The target is Plasmid stabilization protein: MTLPVEFSGAAEIDLEAIADYIGQGNPKRALSFTRELVARCKRIAIQPRAFPLRDEFGSGIGAAVHSSYLILYAERNDRLVIERIAQGARDLDGLNR

The starting minibinder is: MNQYERDILKSAMAIADDLEDALELYTGILKDYVEKSSPDLSENEKYYIILKLVLKFIKLYNRMKQ

Co-folded model of the target and the binder:
Amino acid sequence: MTLPVEFSGAAEIDLEAIADYIGQGNPKRALSFTRELVARCKRIAIQPRAFPLRDEFGSGIGAAVHSSYLILYAERNDRLVIERIAQGARDLDGLNR
Amino acid sequence: MNQYERDILKSAMAIADDLEDALELYTGILKDYVEKSSPDLSENEKYYIILKLVLKFIKLYNRMKQ
């Protein structure tokens, strides 16, 4: 059974900003990125515990990488809530904070 | 968004089991619609139209399924 996927208000804004950014130069890729992201969220919702938790983002927060972006999510009220979609996953191994 | 685009959206939401399925159905129908209704637009222009409608669809789906 797959948890229903919900996007937080912040995650909606994140998605739109990323898709608009990509879409300025490559609308086809922006569309495919958006569709891939939604499919990835469904895969997370099937087995939310299959992916590592990232406690630095808060208790119970999971993280999954997609196309150099980081999807931050939490299981809440029998739903998978996408909390944020962050650019910068490409630099996580060398990132300064 | 025109009435035909809204009708496609409503149909996709009524048929599909989840957001991913609804999005795939909506996108497929929109691609066909844009090809037929706007044959003179460039590929980039067509995809940009589809992208904006898809982003709006995700917002509406998210609100309606809460």

Every structure and binding outcome here comes from prediction, and none has been measured.

## Methionine at 19

What does L19M do in the binder's second helix? It is predicted to boost binding. Leucine rests against the target's V38, and methionine keeps that contact while also reaching F7. Its longer, flexible side chain probably fills this hydrophobic patch better. This mutant becomes the parent, the design on which further swaps are made.

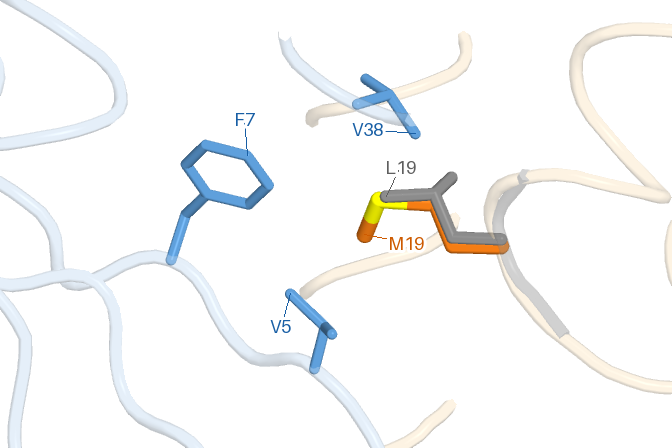
L19M with target V5, F7 and V38, showing the old side chain in gray, the new in orange and target residues in blue. The close-ups each come from a single predicted structure, whose polar contacts are dashed; the discussion ignores those that don't recur across predictions.

## Methionine at 65

How does K65M fare at the end of helix 3? Predicted binding is essentially unchanged, so the parent stays. Both residues hydrogen-bond to target R79 through their backbone, which may be why the side chain matters little.

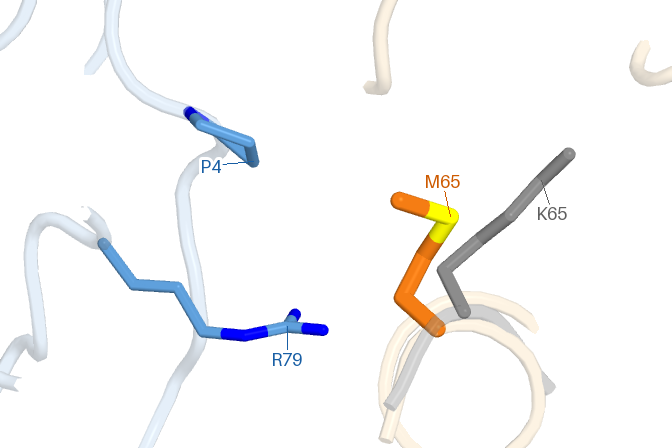
K65M with target P4 and R79.

## A ring and a proline

What happens with L51F+K59P in helix 3? Predicted binding is sharply reduced. Binder L51 touches target A30, while phenylalanine spreads across A19, D20, G23, P27 and L31 as well. Proline touches target E12 but gives up lysine's salt bridge to E16, and binder I58 loses target L15. The ring may crowd the interface, or proline may distort the helix; this mutant cannot separate the two.

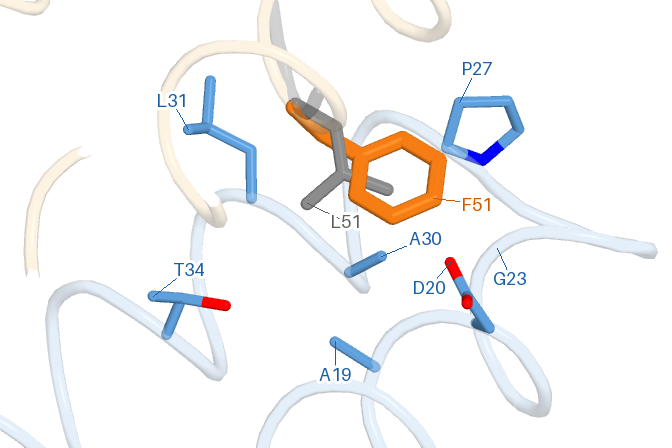
L51F among target A19, D20, G23, P27, A30 and L31.

## Positions 23 and 44

And L23F+N44S, in helices 2 and 3? The pair is far inferior by the score. Phenylalanine keeps leucine's contacts with target R35 and V38 and adds T34, while the shorter serine only grazes target P27, where asparagine sat closely. Binder D21 also loses its salt bridge to target K42. Either added bulk or lost packing could be responsible.

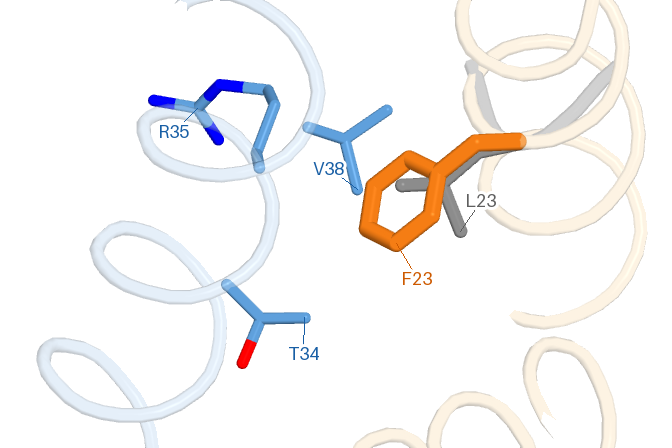
L23F beside target T34, R35 and V38.

## Positions 20, 47 and 52

What comes of E20M+Y47W+K52V, across the same two helices? This mutant is much less likely to bind, by the model. Methionine still touches target V38 and A39 but cannot make glutamate's salt bridge to K42, and valine drops lysine's bridge to target D20. Tryptophan meets the same residues as tyrosine. The missing charge pairs are a plausible cause, though no swap is tested alone.

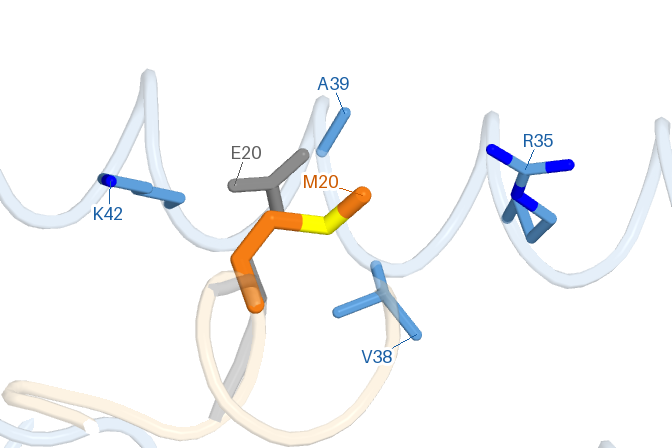
E20M with target R35, V38, A39 and K42.

## Tyrosine and arginine

How does helix 3 take L55Y+K59R? The pair is predicted to diminish binding. Leucine lies against target A19; tyrosine adds packing and hydrogen bonds with E16 and D20, and arginine preserves lysine's salt bridge to E16. However, binder I58 comes away from target L15. The new polar contacts may not repay that loss of hydrophobic packing.

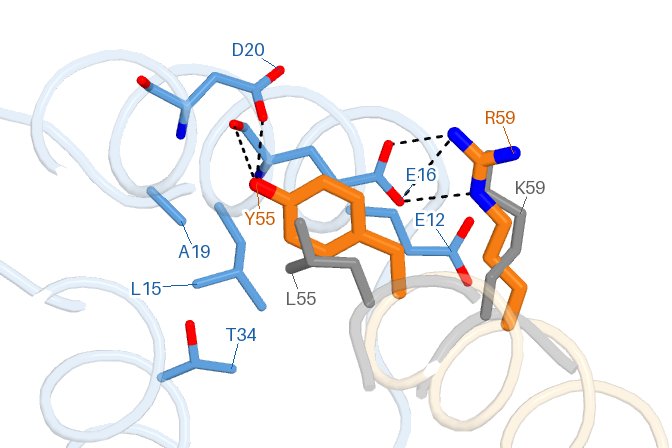
L55Y+K59R with target E12, L15, E16, A19 and D20.

## Lysine at 58

What about I58K, also in helix 3? It is predicted to be very harmful. Isoleucine nestles against target L15, whereas the lysine mutant cannot be placed on the target with confidence. Burying a charge against a nonpolar surface is costly and is the likely explanation.

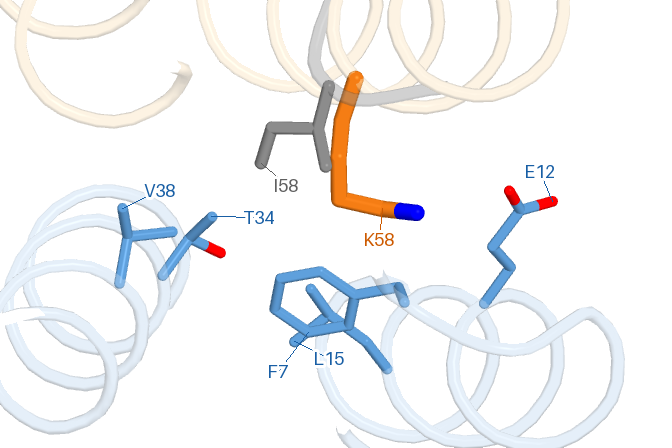
I58K with target F7, E12, L15, T34 and V38.

## Two loop positions

What does A16G+Q66N do, in the loop after helix 1 and at the binder's tail? Predicted binding is improved, making this the new parent. Asparagine retains glutamine's contact with target E6 and adds a hydrogen bond to R79, perhaps because its shorter side chain positions the amide better. Neither alanine nor glycine at 16 holds a target contact here, although a more flexible loop could contribute.

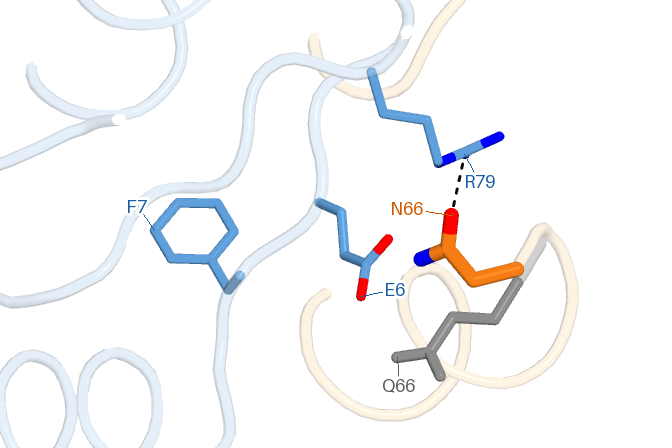
Q66N beside target E6, F7 and R79.

## Valine at 14

Does A14V in helix 1 matter? It is predicted to be harmless but brings no clear gain, and is not kept. Neither residue consistently touches the target in this pose, so the extra hydrophobic bulk apparently has nothing to engage.

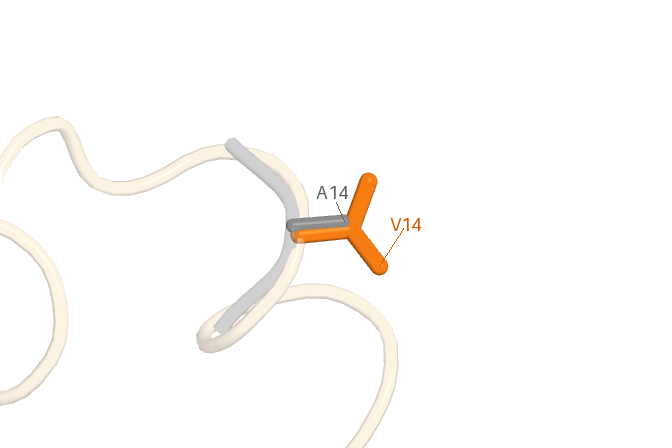
A14V, with no target residue near enough to draw.

## A swap in each helix

How does Y4F+T27S+N62F turn out? Predicted binding is greatly reduced. Position 4 stays off the target, and serine at 27 only brushes target R35, where threonine packed. Binder N62 hydrogen-bonds to target E12 and the backbone of F7; phenylalanine lies along V5, E6 and F7 but can make neither bond. Binder N66 loses its contacts too. Disruption of this polar network is a reasonable suspect, though the swaps are not separated.

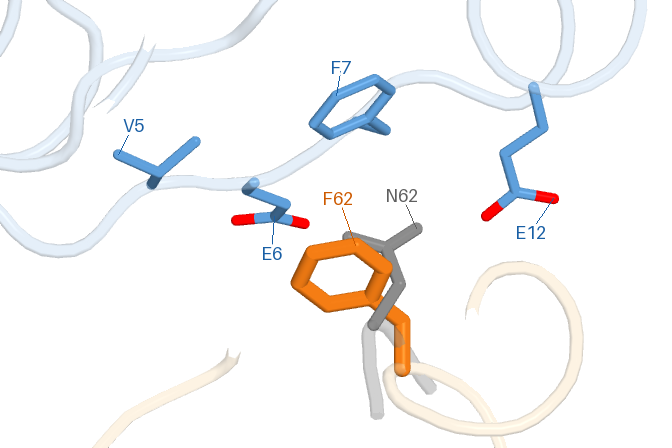
N62F with target V5, E6, F7 and E12.

## Lysine at 51

What follows from L51K in helix 3? The mutant is far inferior by the score. Lysine keeps leucine's contacts with target A19 and A30 and even gains a salt bridge to D20. Farther along the helix, though, binder N62 lets go of target F7 and E12. Accommodating the longer, charged side chain may shift the whole helix.

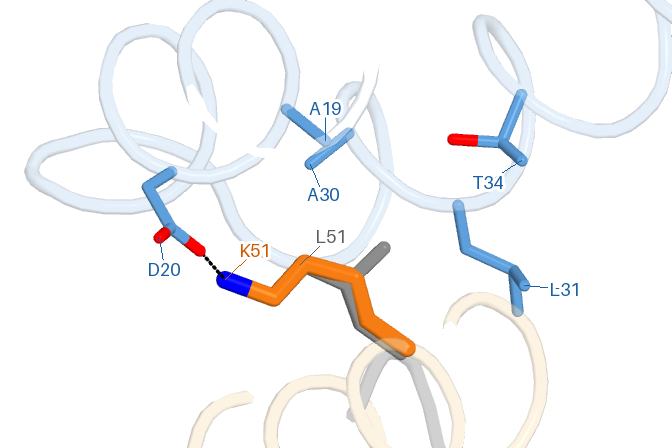
L51K among target A19, D20, A30, L31 and T34.

## Phenylalanine at 47

What does Y47F change, early in helix 3? Predicted binding is about the same, and the parent keeps tyrosine. Both rings lie against target P27, K28 and L31, suggesting that the ring does the work and the hydroxyl adds little.

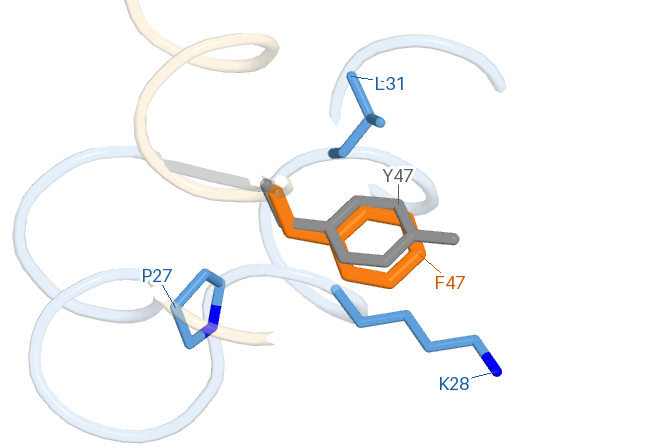
Y47F against target P27, K28 and L31.

## Proline at 23

How does helix 2 respond to L23P? The swap is predicted to diminish binding severely. Leucine's contacts with target R35 and V38 vanish, binder D18 loses target K42, and binder M19 loses target F7. Proline lacks the backbone hydrogen that a helix uses for bonding, so the disturbance probably extends beyond one side chain.

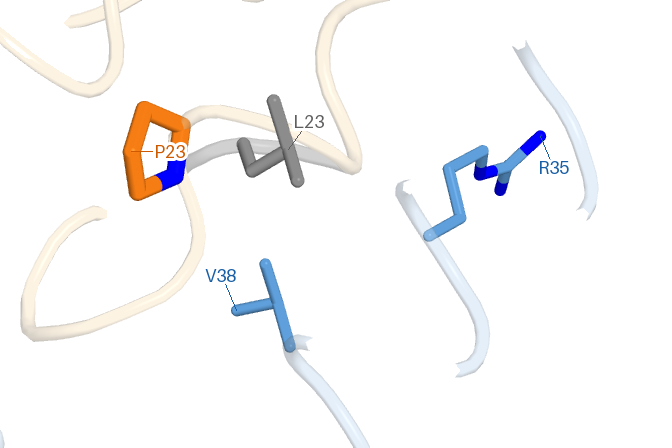
L23P with target R35 and V38.

## Positions 10, 18 and 60

What about K10L+D18N+L60E, in helix 1, the following loop and helix 3? This mutant is more likely to bind, by the model, and becomes the parent. Leucine at 10 leans on target R35, where lysine made no lasting contact. Asparagine at 18 gives up aspartate's salt bridge to target K42, and position 60 stays off the interface.

The pose also changes: binder D7 forms a salt bridge and S11 a hydrogen bond with target R35, while binder M19 and E20 leave target V38. Removing a positive charge may let helix 1 approach the arginine, but no single swap can take the credit.

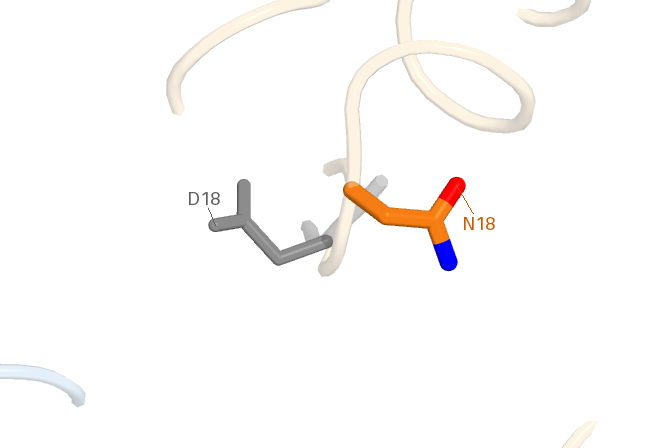
D18N, with the old binder overlaid on the new pose and no target residue near enough to draw.

## Glutamate at 66

What does N66E do at the tail? Predicted binding is steeply reduced. Asparagine touches target E6 and hydrogen-bonds to R79, while glutamate holds neither, possibly because E6 repels it. Helix 1 also loses contacts with target R35 as binder M19 returns to target F7 and V38, a distant change that the local contacts do not explain.

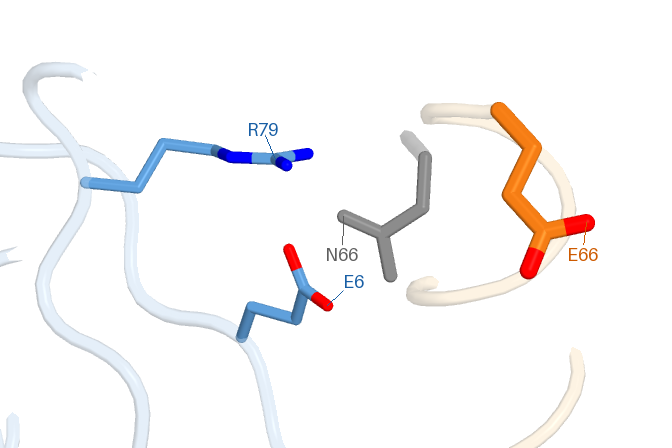
N66E with target E6 and R79.

## Glutamate at 58

How does I58E fare in helix 3? It is predicted to be very harmful. Isoleucine's packing against target L15 gives way to a complex with no reliable pose. Since lysine has the same effect, the trouble is probably charge of either sign at a hydrophobic site.

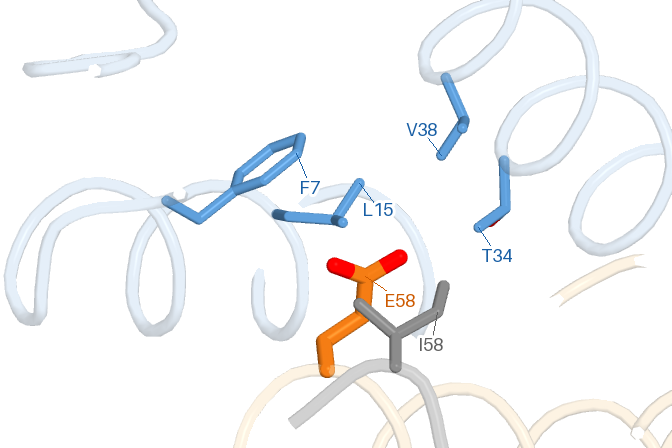
I58E with target F7, L15, T34 and V38.

## What this target wants

The best design carries K10L+A16G+D18N+L19M+L60E+Q66N. It is far superior to the start by the score, with a confidently predicted interface.

Its sequence is: MNQYERDILLSAMAIGDNMEDALELYTGILKDYVEKSSPDLSENEKYYIILKLVLKFIKEYNRMKN

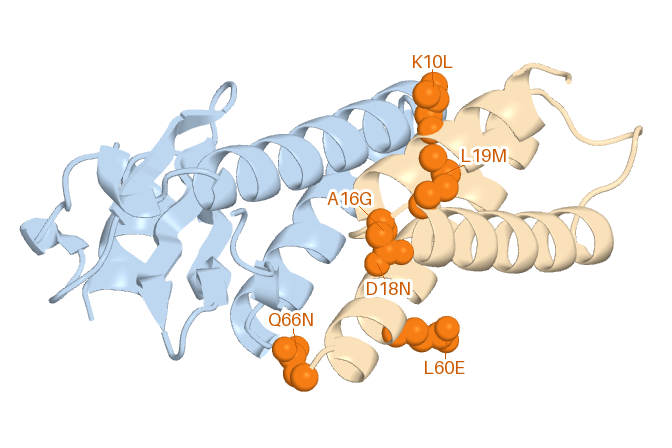
The final complex, with the target pale blue, the binder pale orange and side chains that differ from the start as orange spheres.

The predictions favor a hydrophobic stripe along binder helix 3. That means an aromatic ring at 47 against target P27, K28 and L31, leucines at 51 and 55 around target A19, and isoleucine at 58 against target L15.

Around that stripe, they favor matched polar groups. Binder K52, K59 and R63 pair with target D20, E16 and E12, respectively. Neutral amides at binder 62 and 66 supply hydrogen bonds to target F7, E12 and R79. In the final pose, binder D7, L10 and S11 surround target R35, and the next loop meets target K42. Binder M19 improves the prediction in the earlier pose but no longer touches the target.

The predictions argue against charge at binder 58, lysine at 51, glutamate at 66 and proline within helix 2. Less directly, because the swaps come in groups, they disfavor rings at 23, 51, 55 and 62 and the removal of the salt bridges at 52 and 59. A new contact is worth judging alongside whatever it displaces elsewhere.